# Changing a nanobody against an EF-Tu/EF1A C-terminal domain protein

The target was a translation elongation factor EFTu/EF1A C-terminal domain-containing protein from Chitinophagaceae.

Target sequence: MLSKTAYNIKAKISLLPTRLGGRQNPVATGYRPALAFNTAQHYSGEIELLDQPQLKPGDSGTVFIRLIPAKHIRKNLKSNDAFTLHEGSKAIGSGIIVSAEIVSSE

Starting nanobody, numbered sequentially along the chain: EVQLVESGGGLVQAGGSLRLFCAASGFTSSDRGMAWLRQAPGKRREWVAYISPFSLSVYADSVRDRFTISRDNAKNTVSLQMNSLKPEDTAIYFCAAEKNLSSDSTDFLDAVDHWGQGTQVTVSS

Predicted structure:
């Protein structure tokens, strides 16, 4: 039986400005974008904002990300790995991992 | 003092290429989004290319697939490679830095806090 692997990630993220194809509205804790780590494969994660109650398009902030467990997630996510945030096929932001910790789902 | 200095402009024939450079001083450009804007005679300044602090690049539709924005964080510089140039690309090109503070404005030009004096690009037919 294959266990699903999950990560808890601390990261810095930047949201694209609205006029450049980013979101219309701010995000808050509980936001669930797709994430890509320099591959075509997307993963789901839930964002927790650490610095402020909302993050507006065009702003940067520090977050925790709880990746939803997945069978094919890479086990080598590490500090300084870059990633993109997506809604559907559209990139709406980018980020860099500060730290990543493997957490097994049971 | 904060400065952005553009260079690399000039006169070029249609179909040709130019590479623009932007040297930043007085701040760390890698901590924020950076952009190239342009202003043609009689027109409003418009954004051309943007690169996020984490190197996600986006482009205006009119230049997609022809222009490439990149950054060299070690040199605190941003560049714009412009290929397949058209007479419509004739403009003064400005390097710009995104504000550190959030803004309520939906206009991208209101979201930048620094720009240089610009470099002229002229594309002849």
């Amino acid at each position: 039986m294959l266990s699903k692997t999950a990560y808890n990630i601390k990261a810095k993220i930047s949201l694209l400005p609205t006029r450049l194809g980013g979101r219309q509205n701010p995000v808050a804790t509980g936001y669930r974008p797709a994430l890509a780590f320099n591959t075509a494969q997307h993963y789901s994660g839930e964002i927790e904002l650490l610095d402020q109650p909302q993050l507006k398009p065009g702003d940067s902030g520090t977050v925790f990300i709880r990746l939803i467990p997945a069978k094919h997630i890479r086990k080598n996510l590490k500090s300084n790995d870059a990633f993109t945030l997506h809604e559907g096929s559209k990139a709406i932001g980018s980020g860099i991992i500060v730290s990543a910790e493997i957490v097994s789902s049971e | 003092e904060v400065q952005l200095v553009e260079s690399g402009g000039g006169l070029v024939q249609a179909g040709g290429s130019l590479r623009l450079f932007c040297a930043a001083s007085g701040f760390t450009s890698s901590d924020r989004g950076m952009a190239w804007l342009r202003q043609a005679p009689g027109k409003r300044r418009e954004w051309v290319a943007y690169i996020s602090p984490f190197s996600l690049s986006v482009y205006a539709d009119s230049v997609r697939d022809r222009f490439t924005i990149s950054r060299d964080n070690a040199k605190n510089t941003v560049s714009l490679q412009m290929n397949s140039l058209k007479p419509e690309d004739t403009a003064i090109y400005f390097c710009a830095a995104e504000k550190n503070l959030s803004s309520d404005s939906t206009d991208f030009l209101d979201a930048v806090d620094h720009w240089g004096q610009g470099t002229q690009v002229t594309v002849s037919s």

Every structure here was computed, and every effect on binding was judged from a prediction of the interface, with nothing measured.

## Round 1: P53H

With P53H in CDR2, predicted affinity fell sharply, and the starting design remained the reference. The proline had rested against target S14, whereas the histidine variant could not be placed reliably on the target. Proline is compact and restricts the backbone, so histidine may have crowded the site or loosened the loop.

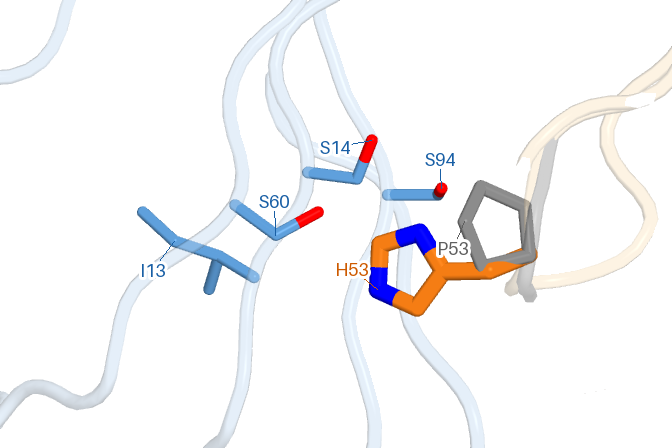
P53H overlaid on the reference pose near target I13, S14, S60 and S94, with the old side chain gray, the new one orange and the target's residues blue. The close-ups each come from a single predicted structure, whose polar contacts are dashed; the text follows the consensus of the predictions, so the two can differ.

## Round 2: Y50V, P53Q and L56F

Combining Y50V, P53Q and L56F lowered predicted affinity steeply and left the binding mode uncertain. In the reference, binder Y50 lay across target L16, P17 and L20, while binder L56 fitted against target L16, A91, G93 and S94. Valine offers less reach than tyrosine, and phenylalanine needs more room than leucine. Either could have spoiled the fit, as could losing the proline again.

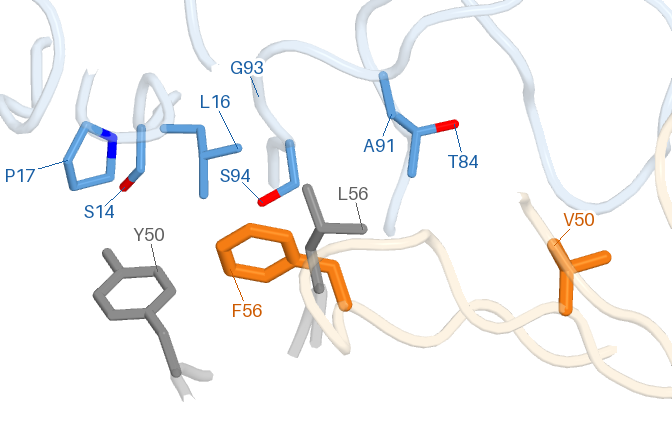
L56F and Y50V with target S14, L16, P17, T84, A91, G93 and S94.

## Round 3: Y50L, F54P and S102G

Y50L, F54P and S102G brought a large fall in predicted affinity, with no dependable model of the complex. Binder F54 had covered a broad patch of target strands, comprising K12, I13, S14, S94, G95 and I96, which a proline could hardly span. Binder S102 had only grazed target K56 and D59, so the two lost aromatic rings seemed the likelier causes.

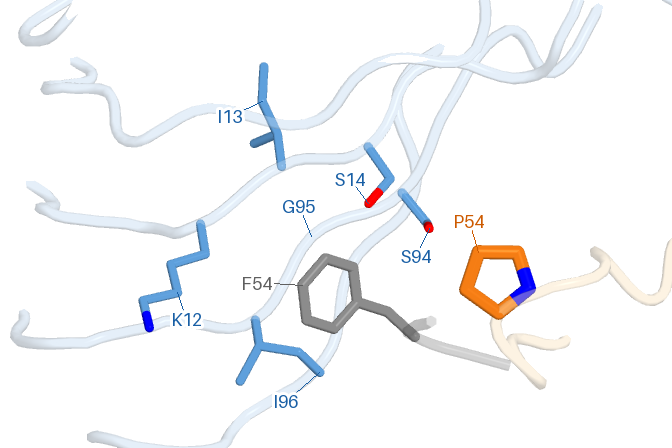
F54P with target K12, I13, S14, S94, G95 and I96.

## Round 4: L101G, S102H and S105V

Predicted affinity rose with the CDR3 changes L101G, S102H and S105V, and this design became the reference. Where the serine had made only glancing contact, binder H102 leaned on target D59 and hydrogen-bonded to it. The backbone of binder S103 gained a hydrogen bond to the same aspartate.

Binder G101 lightly touched target G58 and D59, binder V105 brushed target P57, and binder V58 lost its contact with target L20. Giving the acidic target D59 hydrogen-bond partners plausibly helped, perhaps with glycine letting the loop settle, but the three changes were not separated.

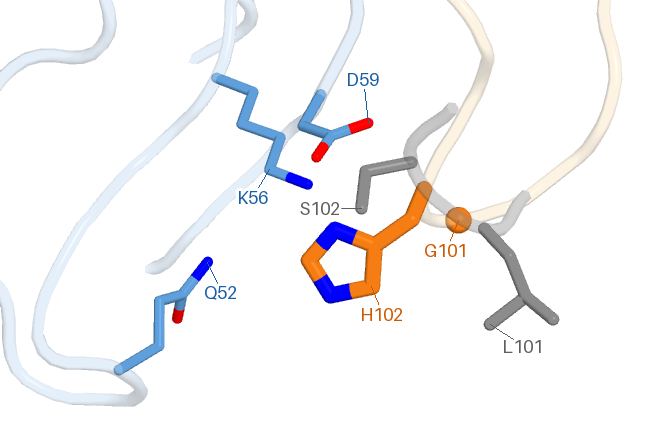
S102H and L101G with target Q52, K56 and D59.

## Round 5: S29F, N100D and F108P

Adding S29F, N100D and F108P sent predicted affinity far below that of the new reference. Of the original residues, only binder F108 had held a steady contact, with target L20. The variant's position on the target was unresolved, so the contacts could not show whether that loss, the new charge or a bulkier CDR1 was responsible.

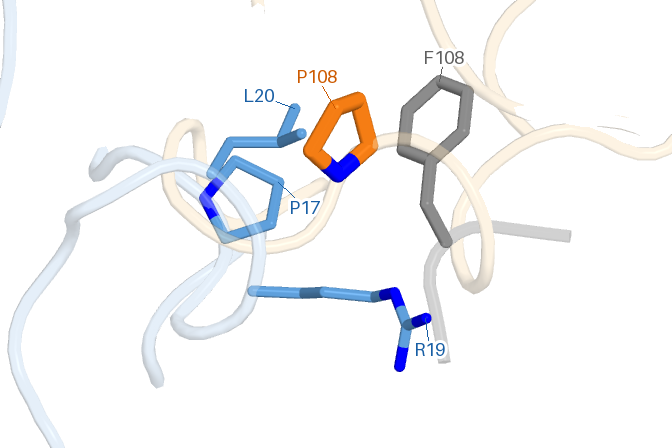
F108P overlaid on the reference pose, with target P17, R19 and L20.

## Round 6: F54M

F54M alone cut predicted affinity drastically, and no trustworthy pose emerged. Methionine is hydrophobic and similar in volume to phenylalanine, so those properties were apparently insufficient. A flat, rigid ring probably suited the target surface around G95, where the absence of a side chain can leave the backbone accessible.

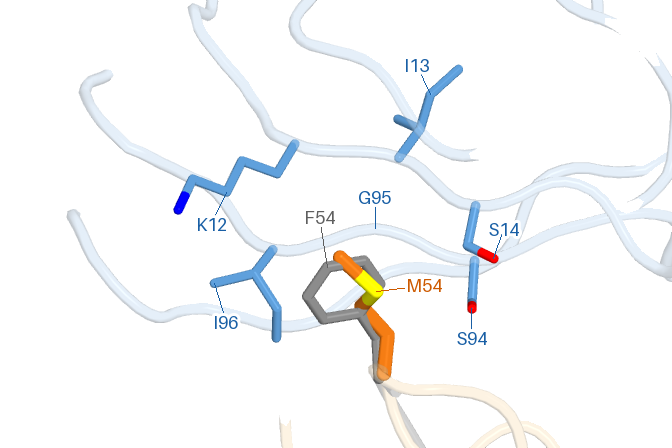
F54M with target K12, I13, S14, S94, G95 and I96.

## Round 7: Y50L, E98D and V105N

Predicted affinity dropped steeply with Y50L, E98D and V105N, and the docking became uncertain. In this reference, binder Y50 sat against target L16 and L20, while binder E98 and V105 only skimmed the target. Shrinking the tyrosine was the most obvious suspect, although a shorter acid or a more polar CDR3 could have contributed.

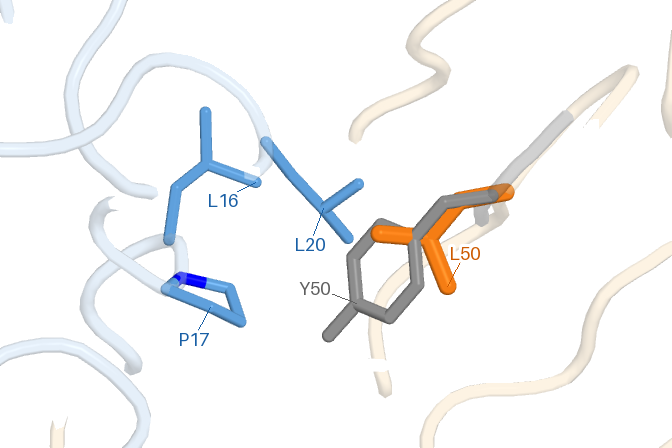
Y50L with target L16, P17 and L20.

## Round 8: F54I, E98Y and G101T

F54I, E98Y and G101T together caused a large fall in predicted affinity. No reliable complex was available to inspect, but the branched isoleucine seemed a poor substitute for a ring spread over the target strands. The other changes added bulk where binder E98 and G101 had lightly approached target G58, and threonine would also have narrowed the loop's backbone options.

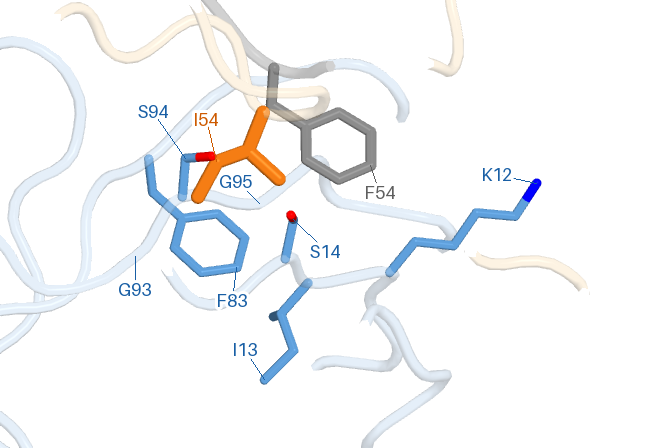
F54I overlaid on the reference pose, with target K12, I13, S14, F83, G93, S94 and G95.

## Round 9: P53N, F54Q and L56F

The design carrying P53N, F54Q and L56F fell far behind in predicted affinity and found no well-defined position. All three original residues had lain on the target strands, around S14 and G93 to I96. Two amides and a larger ring probably disrupted both the shape and the nonpolar character of this part of CDR2.

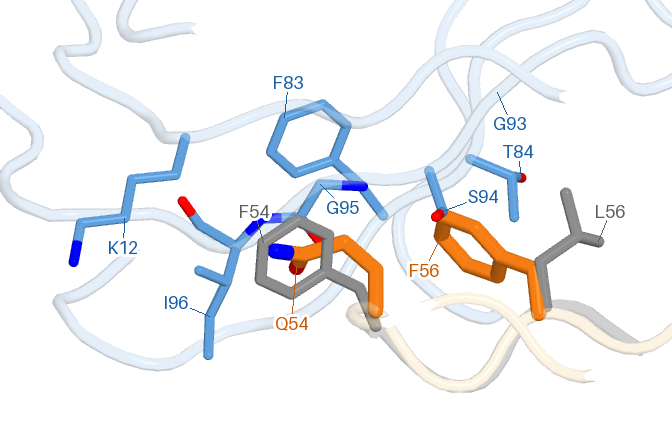
L56F and F54Q overlaid on the reference pose, with target K12, F83, T84 and G93 to I96.

## Round 10: N100D

On its own, N100D lowered predicted affinity. Neither residue at binder position 100 touched the target consistently, and binder F108 even gained a contact with target R19, so the contacts did not explain the fall. An extra negative charge in a loop facing target D59 might have been unfavorable in this particular loop arrangement.

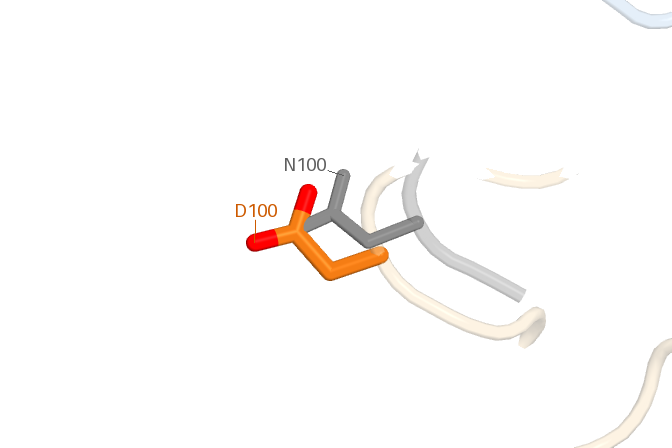
N100D, with no target residue near enough to draw.

## Round 11: F54L

Predicted affinity fell heavily with F54L, and the nanobody could no longer be placed with confidence. Like methionine, leucine kept the position hydrophobic but lacked an aromatic face. This strengthened the inference that the patch formed by target K12 to S14 and S94 to I96 favored a broad, planar side chain.

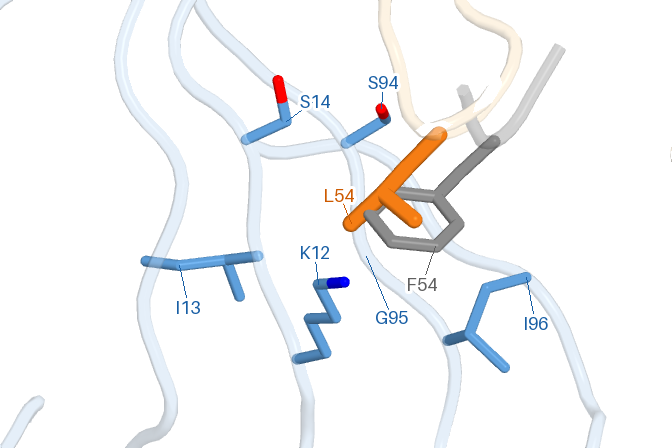
F54L with target K12, I13, S14, S94, G95 and I96.

## Round 12: H102G, V105S and T106G

H102G, V105S and T106G reduced predicted affinity. Binder G102 only brushed target G58 and D59, and the hydrogen bonds to D59 from the histidine and the binder's S103 backbone both disappeared. Binder S105 lost the light touch on target P57, while binder G106 stayed marginal, near target T18 and R19. The result was consistent with target D59 being a useful polar anchor, although two more glycines may also have made CDR3 too flexible.

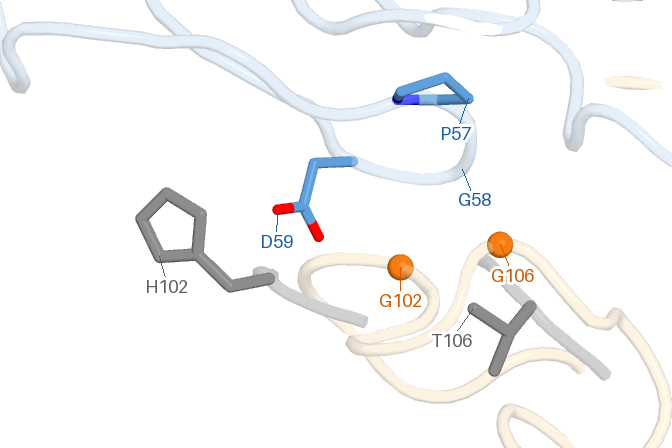
H102G and T106G with target P57, G58 and D59, the reference binder overlaid on the variant's pose.

## Round 13: P53T, F54H and S103Y

A sharp fall in predicted affinity followed P53T, F54H and S103Y, leaving the pose in doubt. Histidine kept a flat ring at binder position 54, though a smaller and more polar one. Its effect could not be separated from losing the proline beside target S14, or from enlarging binder S103, whose backbone had bonded to target D59.

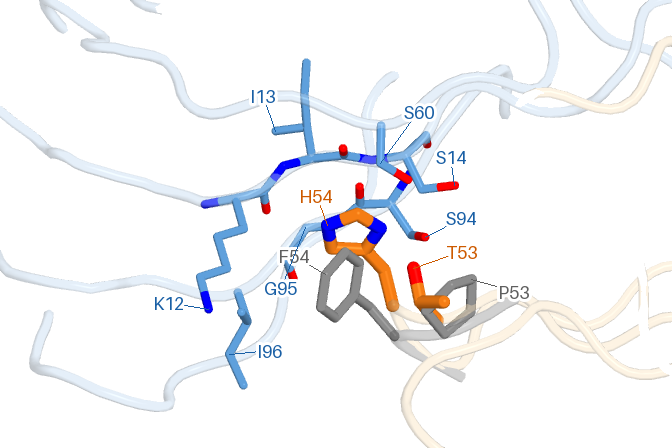
F54H and P53T overlaid on the reference pose, with target K12 to S14, S60 and S94 to I96.

## Round 14: G33A, N100D and F108P

G33A, N100D and F108P raised predicted affinity, and all three were carried into the new reference. The changed residues did little directly: binder A33 made no steady contact, P108 gave up the contact with target L20, and binder D100 just reached target G58 and D59.

The gains appeared elsewhere in CDR3. Binder E98 formed a salt bridge with target R19, the binder's G101 backbone hydrogen-bonded to target D59, and binder S103 settled against target P17. In exchange, target D59 lost the packing of binder H102 and the bond from the S103 backbone.

This looked like a rearranged loop. On the same reference, N100D had lowered predicted affinity alone, and N100D with F108P had lowered it greatly alongside S29F. The accompanying CDR1 change therefore seemed to matter, whether because G33A helped, S29F harmed, or both.

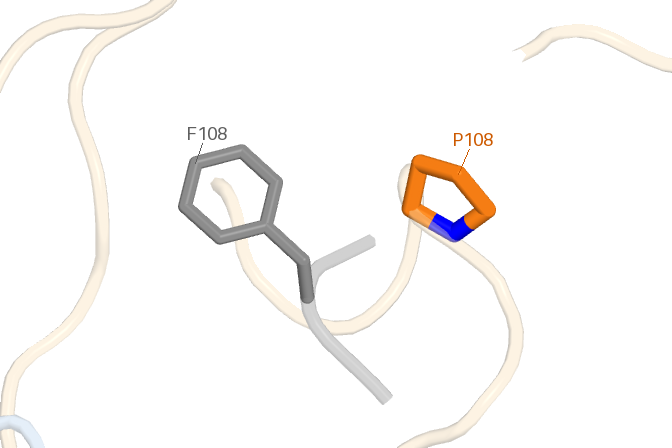
F108P, with the reference binder overlaid on the variant's pose and no target residue near enough to draw.

## Round 15: Y50W, F54Q and E98W

With Y50W, F54Q and E98W, predicted affinity fell a long way. Binder W50 retained the tyrosine's contacts with target L16, P17 and L20. Binder Q54 hydrogen-bonded to target S14 and S94 and still lay along S94 to I96, but lost the ring's packing against target K12 to S14.

Binder W98 traded the salt bridge with target R19 for contact with target P17. The binder's T106 backbone picked up a bond to target R19, while binder G101 and S103 lost their holds on target D59 and P17. The new hydrogen bonds apparently could not repay these combined losses.

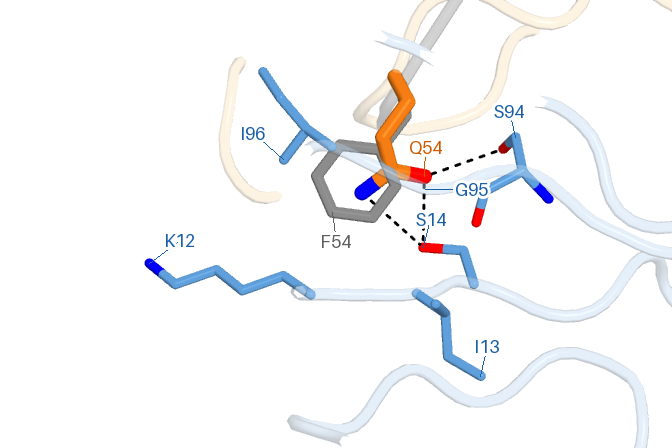
F54Q with target K12, I13, S14, S94, G95 and I96.

## Round 16: R32Y

The single CDR1 change R32Y increased predicted affinity and was kept in the reference. Neither arginine nor tyrosine made steady contact with the target, so the benefit was presumably indirect. Binder D100 now pressed against target D59 and hydrogen-bonded to the backbone of target S60, while binder S103 moved from target P17 to K56. Replacing a flexible, positive side chain with a neutral ring may have altered how CDR1 supported CDR3.

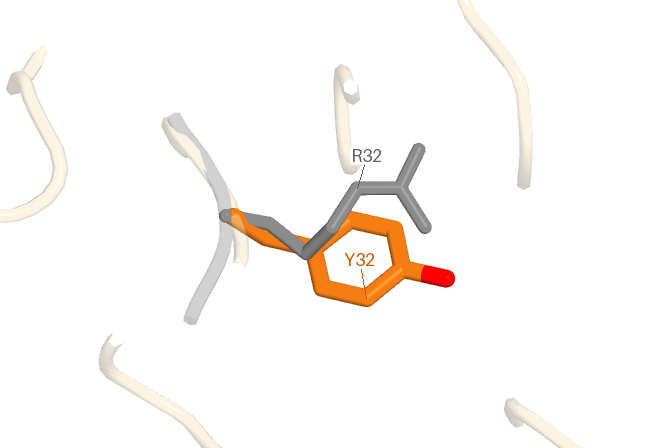
R32Y, with no target residue near enough to draw.

## Round 17: F54P

F54P by itself drove predicted affinity sharply down. The proline reached target A82, S94 and G95 but no longer covered K12, I13, S14 or I96. Neighboring binder P53 gained a backbone hydrogen bond to target S94 and came away from target S14. The small ring seemed unable to bridge the two strands as phenylalanine had.

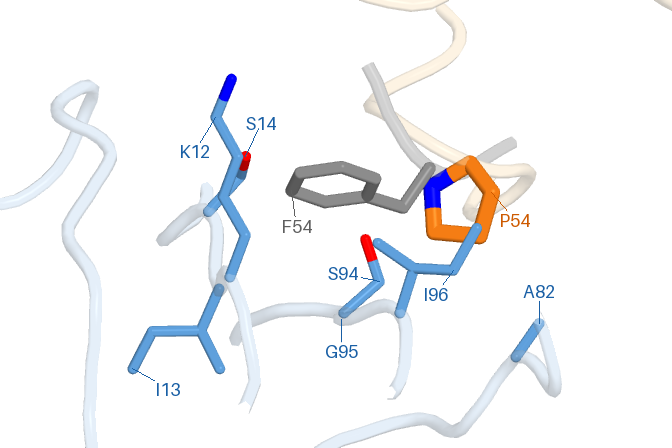
F54P with target K12, I13, S14, A82, S94, G95 and I96.

## Round 18: P53A, V58P and D100M

Predicted affinity fell greatly with P53A, V58P and D100M, and the complex was too uncertain to interpret. Binder D100 had bonded to the backbone of target S60 despite sitting near the like charge of target D59. Methionine would have relieved that repulsion but given up the carboxylate as a hydrogen-bond acceptor. The other changes altered residues touching target S14 and L16 and could have distorted the CDR2 backbone, so no single cause could be assigned.

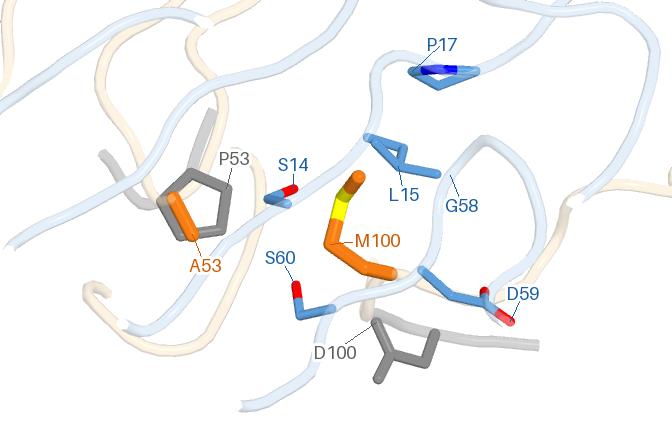
D100M and P53A overlaid on the reference pose, with target S14, L15, P17, G58, D59 and S60.

## The best design

The round 16 design was the best overall, with predicted affinity far above that of the start and a confidently modelled interface. It carried R32Y, G33A, N100D, L101G, S102H, S105V and F108P.

Final sequence: EVQLVESGGGLVQAGGSLRLFCAASGFTSSDYAMAWLRQAPGKRREWVAYISPFSLSVYADSVRDRFTISRDNAKNTVSLQMNSLKPEDTAIYFCAAEKDGHSDVTDPLDAVDHWGQGTQVTVSS

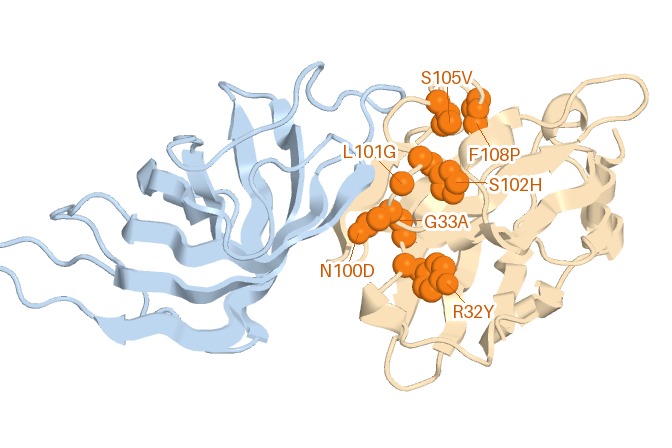
The whole final complex, with the target pale blue, the binder pale orange and the side chains that differ from the start as orange spheres.

## What this target wanted from a binder

The predictions favored an intact, largely nonpolar CDR2 surface. Binder F54 was the clearest requirement, spanning target K12 to S14 and S94 to I96, and methionine, leucine and proline each sharply lowered predicted affinity there. Beside it, compact P53 was preferred to histidine, and binder S52 hydrogen-bonded to target S94. Binder W47, Y50, L56 and V58 supplied aromatic and aliphatic cover around target L16, P17 and L20, although none was changed alone.

In CDR3, the predictions favored polar partners: an acid at binder position 98 for target R19, the G101 backbone for target D59, and, in the final loop setting, D100 for the backbone of target S60. Small binder S103 rested against target K56. Binder Y32, and possibly A33 and P108, appeared to help by positioning this loop.

The changes to avoid were those that shrank F54 or made it polar, disturbed its CDR2 neighbors, or left target D59 without a hydrogen-bond partner. Every predicted gain came from adjusting CDR1 or CDR3 while leaving CDR2 unchanged.